Our target is the TfoX N-terminal domain-containing protein from Rhodobacterales, a group of bacteria. The binder is an antibody Fv, one heavy-chain and one light-chain variable domain.

The target sequence is: MRTQADIRAILERLAEAEPDLTVKGKKTPYLAVNGNMFAFIDPEAALCLRFAEADRAALAAQFGVGPVMQYGAVMRGYVALPSAVISDDARLTELFARCVDRARALKPKPTER

The starting binder, heavy chain then light chain, is: VH: EVQLVQSGPELKKPGASVKVSCKASGYRFKRYAINWVRQAPGQGLEWMGWILASFGKTTYADDFKGRFVFSLDTSVSTAYLQISSLKAEDTAVYYCERYSWLDNWGQGTLVTVSS VL: DIQVTQSPSSLSASVGDRVTITCITSTDKLNYTNWYQQKPGKVPKLLISGATTLQPGVPSRFSGSGSGTDFTLTISSLQPEDVATYYCLQTINNLSTFGQGTKVEIK

Co-folded model of the target and the binder:
Amino acid sequence: MRTQADIRAILERLAEAEPDLTVKGKKTPYLAVNGNMFAFIDPEAALCLRFAEADRAALAAQFGVGPVMQYGAVMRGYVALPSAVISDDARLTELFARCVDRARALKPKPTER
Amino acid sequence: EVQLVQSGPELKKPGASVKVSCKASGYRFKRYAINWVRQAPGQGLEWMGWILASFGKTTYADDFKGRFVFSLDTSVSTAYLQISSLKAEDTAVYYCERYSWLDNWGQGTLVTVSS
Amino acid sequence: DIQVTQSPSSLSASVGDRVTITCITSTDKLNYTNWYQQKPGKVPKLLISGATTLQPGVPSRFSGSGSGTDFTLTISSLQPEDVATYYCLQTINNLSTFGQGTKVEIK
């Protein structure tokens, strides 16, 4: 079973393939670009990635997962990746690239978590 | 516009080696694995394995462990397939393909091994 | 290695017919399933990724379904330009396996 530190190390390796991405946060490690968060690791070591809604819906159905929640709120656009997906390196890096491309296309906004 | 451009056809004798190149453009090379796929004349597609720069990882299908070696040169965004100790049954078209949601295949490289 | 059984090996159908092609995998884990079309002398073309996602520019008569071990490619109304060989690709745990292919012909 992977710990939050194990998942953080994976997210850092994914970020190394991208310009200007550095994993931030202590309790909730995350990535953002232009002020738009697109990845985080929850307290139970789930890696959550943000997609366009059509992609989110398709992936959630494929994985058999429900909405991502933080502090009782639905985290719009996020999908929690199953352990089997995280273990498949080519699929993981492809999913990451997809969420990065979506995030880079968004309008910049003031820095916020 | 993503492109994968492969080196030209090769005619080899049994026992020789060949190195097929696959030059990628139009995307960040390290983001995606490069699959290698073989198709012998009149036969179906065979997945040979993949190579992924961002994790420094290479995976081979069982039938391709040994004489088949994948490598990368990230400075020129190029993947390579090297086949040593060529046999007649290695005669095939060899494709590189970017592993992604979006379709990107090289044009294929015919390697012919004849005595 | 993943074992994949694609059926049928070939089929012949009339223009307008509904065609179904199936791939069955040896594992019931999360499989990432793609469907490819290959016309003679051409490179393969991705039709559907992730079992159900239709690729840009692919006609809507193509669809994919399935989960677990059973996956299906459907052509709702076969057209003359659909004559080709179709392959599924199953991926899990860093390994992939193509089905053996299904040759589709017009009667």

Residues are numbered sequentially along each chain, not by an antibody scheme. The site is mostly helical. One part is the end of an early helix and the loop after it, with R13, L14, A17, E18 and P19. The other is a later stretch running from S87 through D89, A90, R91, T93, E94, A97 and R98 to D101 and R104. So acids and bases alternate with small and greasy patches.

In the starting model, heavy-chain F55 and L52 supply greasy contact, while heavy-chain R31 and K57 pair with target acids. Light-chain N94 hydrogen-bonds around S87 and D89. Structures and binding effects alike are computed from models, and none of this has been tested in the lab.

## Variant 1: heavy-chain S100→R with light-chain N94→Y

This variant pairs heavy-chain S100→R, in CDR-H3, with light-chain N94→Y, in CDR-L3. Predicted affinity falls sharply, and the starting design remains the current lead. Before the change, S100 only grazes target E94, while N94 hydrogen-bonds to D89 and to the backbone of S87 and D89, and rests against D88. The model cannot place either new side chain dependably, so their contacts can't be read. Tyrosine is much bulkier than asparagine and may not fit that polar pocket, but the two substitutions aren't separated here.

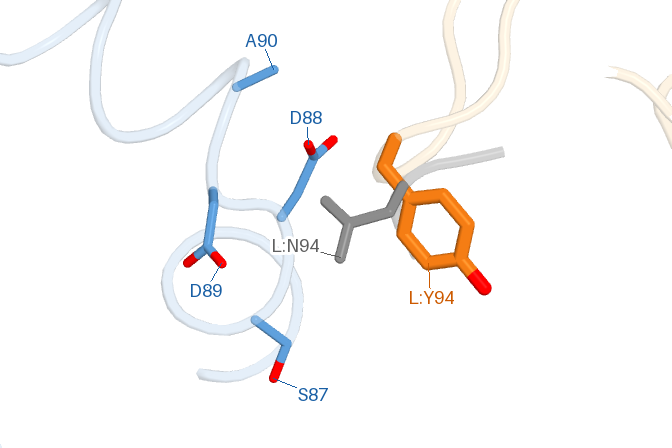
Light-chain N94→Y near target S87, D88 and D89, with the old side chain in gray, the new one in orange and the target's residues in blue. Here and below, any dashes link polar atoms that lie close in one sampled model; the text follows the consensus of the predictions, so the two can differ.

## Variant 2: heavy-chain F55→D with light-chain N94→V

Here heavy-chain F55→D, in CDR-H2, comes with light-chain N94→V. The calculation strongly disfavors the pair, and the current lead stays. F55 normally lies against target R13, L14 and D89, and its backbone hydrogen-bonds to R13. Aspartate gives up the aromatic ring and brings a negative charge close to D89, a likely source of repulsion. Valine, for its part, cannot make the side-chain hydrogen bonds of N94. Again neither new residue has a trustworthy position, and the blame can't be divided.

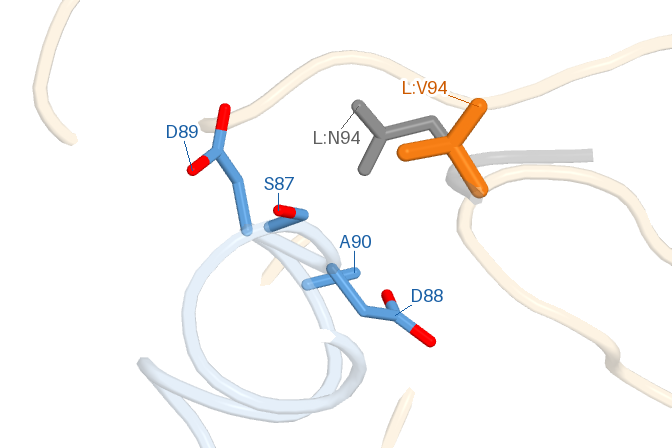
Light-chain N94→V beside target S87, D88 and D89.

## Variant 3: heavy-chain W101→E

Now a single substitution in CDR-H3, heavy-chain W101→E. Predicted affinity is essentially unchanged, so the current lead is kept as it was. The tryptophan packs against target E94 and R98, and its backbone hydrogen-bonds to E94. The glutamate forms a salt bridge with R98 but sits near E94, which carries the same charge. A plausible reading is that the attraction and the repulsion, along with the lost ring, roughly cancel.

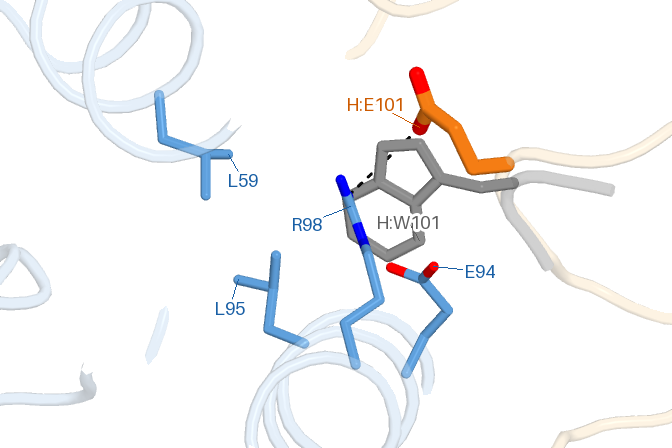
Heavy-chain W101→E, with target E94 and R98 among the residues drawn.

## Variant 4: heavy-chain R28→K with heavy-chain Y32→F

Both substitutions are in CDR-H1: heavy-chain R28→K and heavy-chain Y32→F. The predicted effect is negative, and the current lead holds. R28 starts out resting on target P19. The lysine loses that contact and lies near R104, another positive charge, which probably doesn't help. F32 still packs on E94 and A97, just as the tyrosine did, so the contacts show no loss there. That makes position 28 the easier suspect, though the pair was never split.

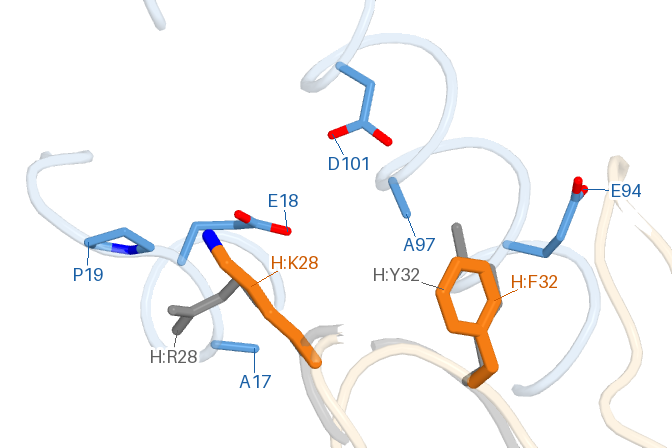
Heavy-chain R28→K and Y32→F, with target P19, E94 and A97 among the residues shown.

## Variant 5: heavy-chain S54→W with heavy-chain F55→Q

We move to CDR-H2, with heavy-chain S54→W next to heavy-chain F55→Q. Predicted affinity drops by a large margin, leaving the current lead in place. S54 is small and only brushes target A17 and T93, whereas F55 has the broad contact with R13, L14 and D89. The variant puts a big ring where a small residue was, and a polar chain where a ring was. Neither is placed with confidence in the model. Size at 54 and polarity at 55 may both hurt, but we can't say how much each contributes.

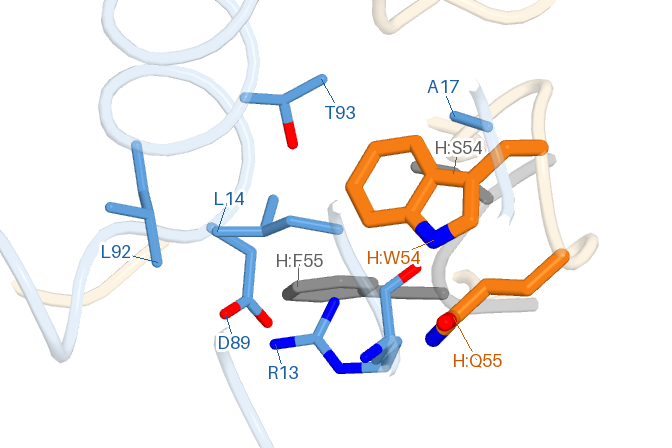
Heavy-chain S54→W and F55→Q near target R13, L14, A17 and T93.

## Variant 6: heavy-chain L52→G

One substitution, again in CDR-H2: heavy-chain L52→G. It is strongly disfavored by the calculation, and the current lead survives. L52 packs on target D89 and T93. Glycine has no side chain to do that, and the new model doesn't place it reliably. Because this is a single change, the predicted loss belongs to position 52, most likely through the missing greasy contact.

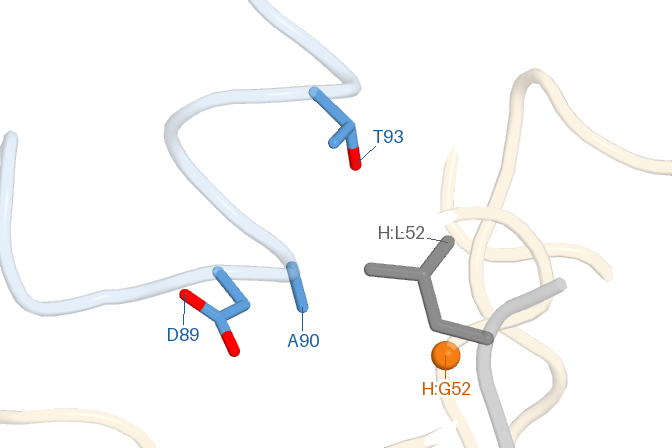
Heavy-chain L52→G, with target D89, A90 and T93.

## Variant 7: heavy-chain R28→I with heavy-chain S100→N

This variant combines heavy-chain R28→I, in CDR-H1, with heavy-chain S100→N, in CDR-H3. Predicted affinity falls steeply, and the current lead is retained. Isoleucine loses the arginine's contact with target P19 and finds no lasting replacement. N100 touches E94 only lightly, exactly as the serine does. The visible loss is therefore at position 28, yet the contacts alone don't clear position 100.

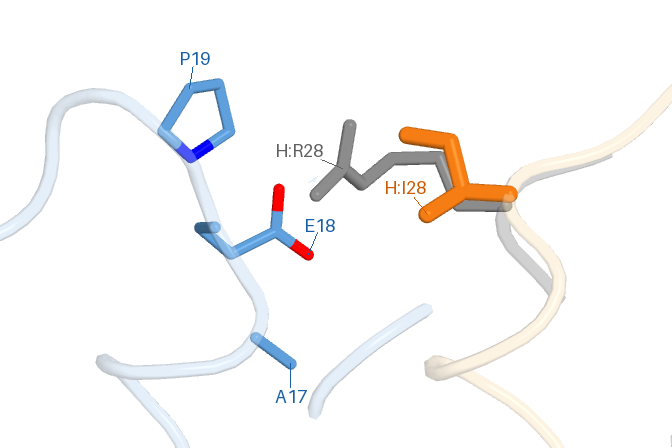
Heavy-chain R28→I near target A17, E18 and P19.

## Variant 8: heavy-chain F55→N

Position 55 in CDR-H2 now changes by itself, heavy-chain F55→N. The predicted effect is negative, though less severe than in the earlier pairs involving this residue. The current lead stands. Asparagine keeps no steady contact with the target, where phenylalanine had R13, L14 and D89. A small polar side chain probably can't replace the ring's greasy surface.

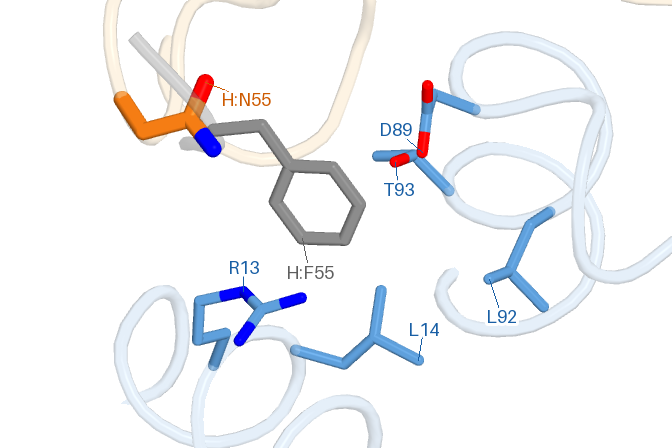
Heavy-chain F55→N beside target R13, L14 and D89.

## Variant 9: light-chain K29→G

Over to CDR-L1, and light-chain K29→G alone. Predicted affinity rises, and this variant becomes the current lead. Yet K29 has no steady contact with the target, and neither does G29. The contacts therefore don't explain the gain. Glycine removes a charge and makes the loop more flexible, and either could matter, but that remains a guess.

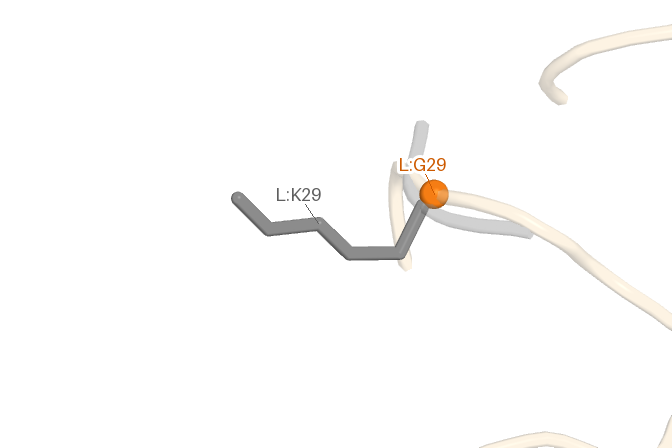
Light-chain K29→G, with no target residue close enough to be drawn.

## Variant 10: heavy-chain S100→N

With G29 in place, heavy-chain S100→N in CDR-H3 is tried without a partner. The calculation disfavors it, so the current lead is unchanged. Both serine and asparagine make only a light touch on target E94, and the contact list doesn't explain the drop. Asparagine is larger, which may be unwelcome in this spot. This result also suggests that position 100 contributed to the loss in variant 7.

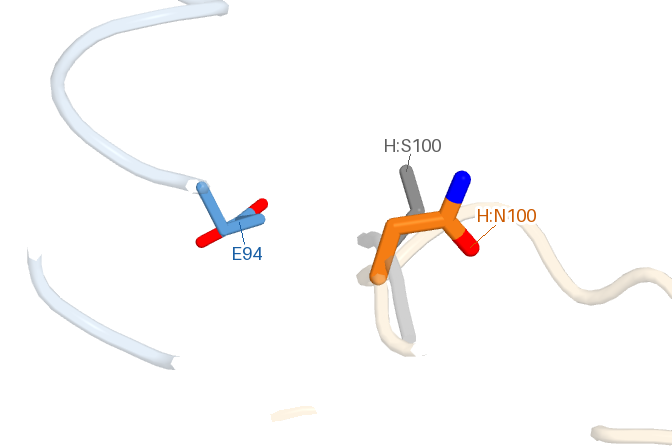
Heavy-chain S100→N next to target E94.

## Variant 11: heavy-chain R31→Y with heavy-chain F55→V

Two substitutions again: heavy-chain R31→Y in CDR-H1 and heavy-chain F55→V in CDR-H2. Predicted affinity falls heavily, and the current lead remains. R31 forms salt bridges with target E18 and D101. Y31 replaces them with hydrogen bonds to E18 and the backbone of A17, plus packing on A17, E18, T93 and A97. V55, meanwhile, only skims R13, D89 and T93. Losing charge pairing and aromatic surface together is a reasonable explanation, with the shares unknown.

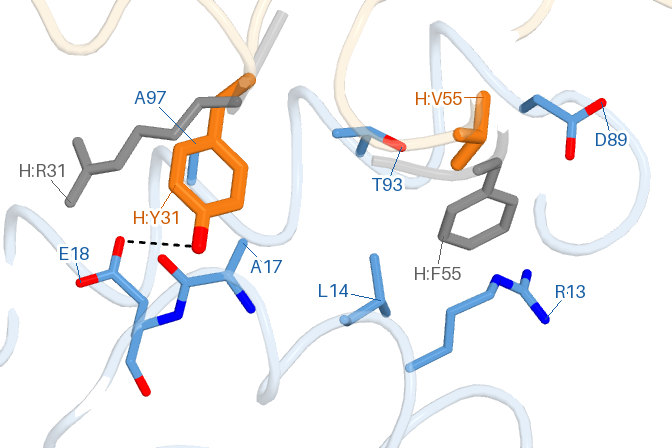
Heavy-chain R31→Y and F55→V, with target R13, A17, E18 and T93 among the residues drawn.

## Variant 12: heavy-chain R28→M with light-chain I92→K

Here heavy-chain R28→M in CDR-H1 joins light-chain I92→K in CDR-L3. Predicted affinity stays level, and the current lead is not replaced. In this lead's model, R28 forms a salt bridge with target E18, hydrogen-bonds to the backbone of A17 and packs on P19. Methionine keeps only the P19 contact. Position 92 grazes D88 before and after. Keeping the greasy touch on P19 may soften the loss of the polar contacts, but an offsetting effect from K92 can't be excluded.

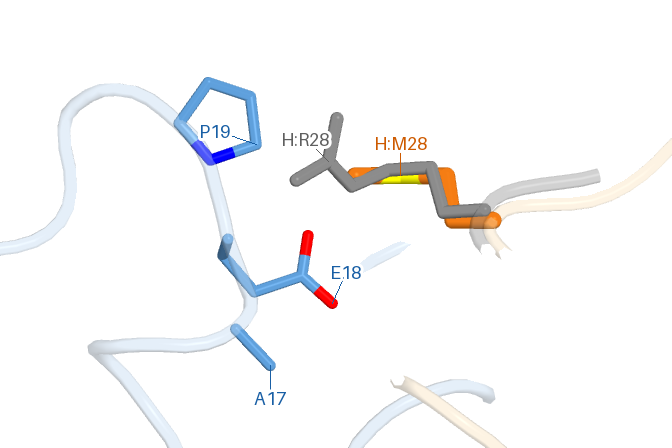
Heavy-chain R28→M near target A17, E18 and P19.

## Variant 13: heavy-chain W101→S with light-chain I92→G

Both substitutions sit in third CDR loops: heavy-chain W101→S and light-chain I92→G. The predicted effect is positive, and the pair is carried forward in a new current lead. S101 gives up the tryptophan's packing on target E94 and R98, but hydrogen-bonds to E94 through both backbone and side chain. G92 still only grazes D88. A small polar residue seems to suit E94, though the gain belongs to the pair.

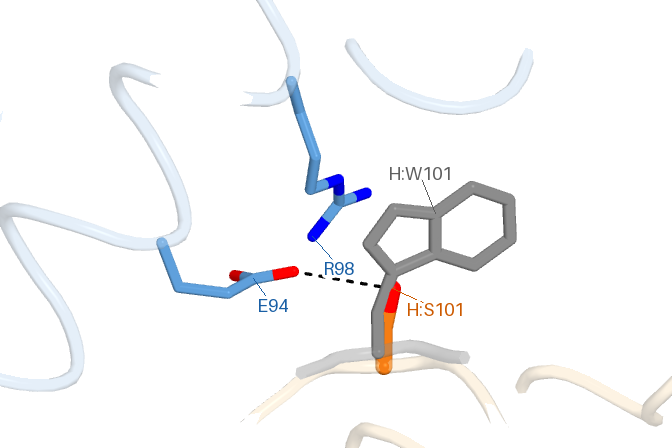
Heavy-chain W101→S with target E94 and R98.

## Variant 14: heavy-chain S54→N with heavy-chain Y99→L

This one joins heavy-chain S54→N, in CDR-H2, to heavy-chain Y99→L, in CDR-H3. It is heavily disfavored by the calculation, and the current lead stays put. N54 actually gains a hydrogen bond to the backbone of target R13. L99 keeps its packing on A90 but loses Y99's contacts with R91 and E94. The smaller, non-aromatic side chain is the likelier problem, although only the pair was tested.

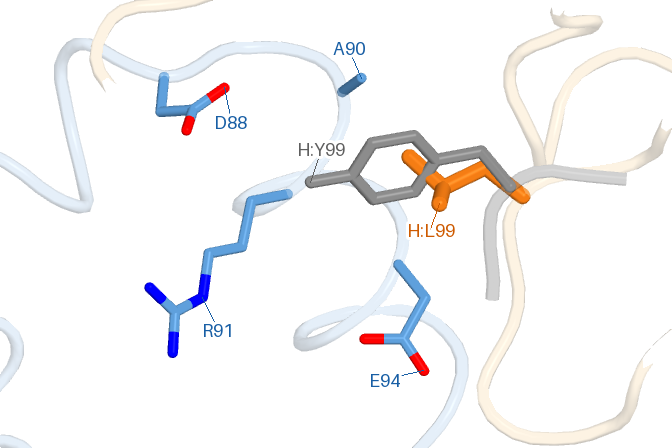
Heavy-chain Y99→L, with target A90, R91 and E94 among the residues drawn.

## Variant 15: heavy-chain K30→I with heavy-chain S54→V

Heavy-chain K30→I, in CDR-H1, is combined with heavy-chain S54→V, in CDR-H2. Predicted affinity climbs, and both substitutions enter the current lead. K30 had no steady contact, whereas I30 packs on target A17. V54 packs on T93, which the serine only brushed. Elsewhere, the backbone of light-chain G29 now hydrogen-bonds to R91. Modest greasy side chains appear to suit this patch, but we can't rank the two.

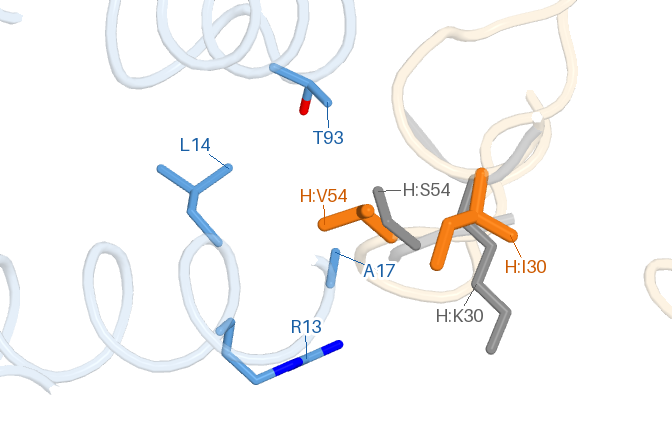
Heavy-chain K30→I and S54→V near target A17 and T93.

## Variant 16: heavy-chain S101→R with light-chain Y32→W

Next, heavy-chain S101→R in CDR-H3 comes with light-chain Y32→W in CDR-L1. The calculation sees no real difference, and the current lead is kept. R101 loses both hydrogen bonds to target E94 and packs on R98, whose like charge is probably unhelpful. W32 still packs on R91, as the tyrosine did. The contacts don't show what makes up for the lost hydrogen bonds.

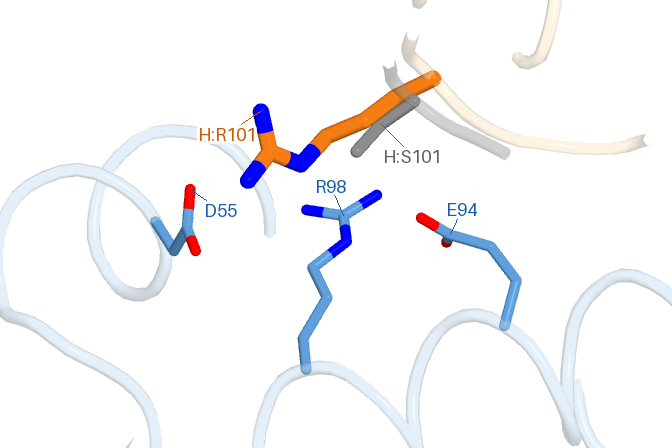
Heavy-chain S101→R, with target E94 and R98 among the residues drawn.

## Variant 17: heavy-chain V54→I with light-chain Y32→S

Heavy-chain V54→I in CDR-H2 is paired with light-chain Y32→S in CDR-L1. Predicted affinity barely moves, so the current lead is left alone. I54 keeps the contact with target T93 and adds A17. S32 merely touches R91, and the neighboring light-chain N31 loses its contacts with Q62. Extra greasy contact on one side may balance what is lost on the other.

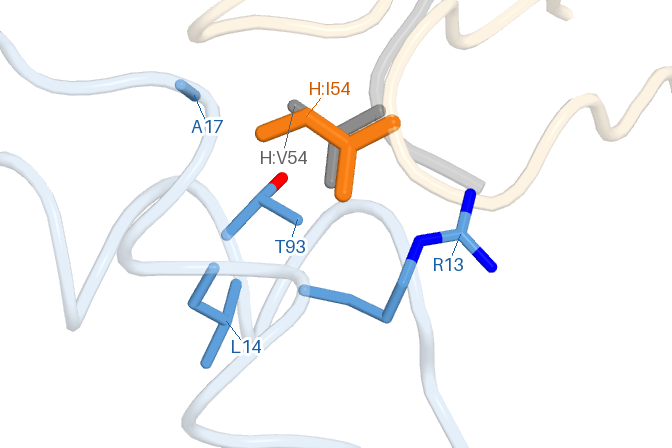
Heavy-chain V54→I beside target A17 and T93.

## Where the design ends up

The best design overall is the lead from variant 15. It carries heavy-chain K30→I, S54→V and W101→S, and light-chain K29→G and I92→G. Its predicted affinity is far above the starting design's.

The resulting sequence, heavy chain then light chain, is: VH: EVQLVQSGPELKKPGASVKVSCKASGYRFIRYAINWVRQAPGQGLEWMGWILAVFGKTTYADDFKGRFVFSLDTSVSTAYLQISSLKAEDTAVYYCERYSSLDNWGQGTLVTVSS VL: DIQVTQSPSSLSASVGDRVTITCITSTDGLNYTNWYQQKPGKVPKLLISGATTLQPGVPSRFSGSGSGTDFTLTISSLQPEDVATYYCLQTGNNLSTFGQGTKVEIK

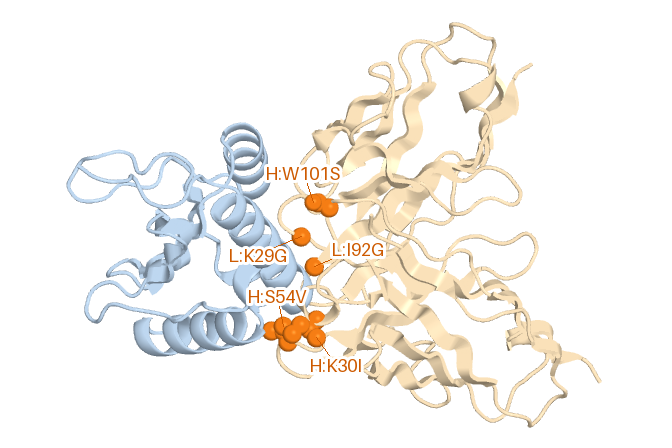
The whole modeled complex, target in pale blue and binder in pale orange, with the side chains that differ from the start as orange spheres.

## What this target wants from a binder

The predictions favor a greasy center in CDR-H2. Heavy-chain L52 should stay, since glycine alone costs a great deal. Position 55 wants phenylalanine: asparagine alone is worse, and aspartate, glutamine and valine all sit in failing pairs. At 54, valine or isoleucine looks suitable beside A17 and T93, while tryptophan and asparagine appear only in losing pairs.

Around that center, polar and charged groups should match the target. Heavy-chain R31 faces E18 and D101, and K57 faces D89, though 57 was never varied and 31 changed only alongside 55. Light-chain N94 serves the S87 to D89 stretch, and both of its replacements fail in company. Heavy-chain Y99 is worth keeping aromatic, with the same caution.

Some positions are more forgiving. Heavy-chain 101 accepts several side chains, with serine in the best design. Light-chain 32 tolerates tryptophan or serine in pairs. Heavy-chain 28 gives mixed results, so arginine is the cautious choice. Heavy-chain S100 should stay small, and light-chain glycine at 29 is favored for reasons the contacts don't reveal.

What to avoid, then, is polar replacement of F55, loss of the side chain at 52, and acids placed near D89 without a basic partner.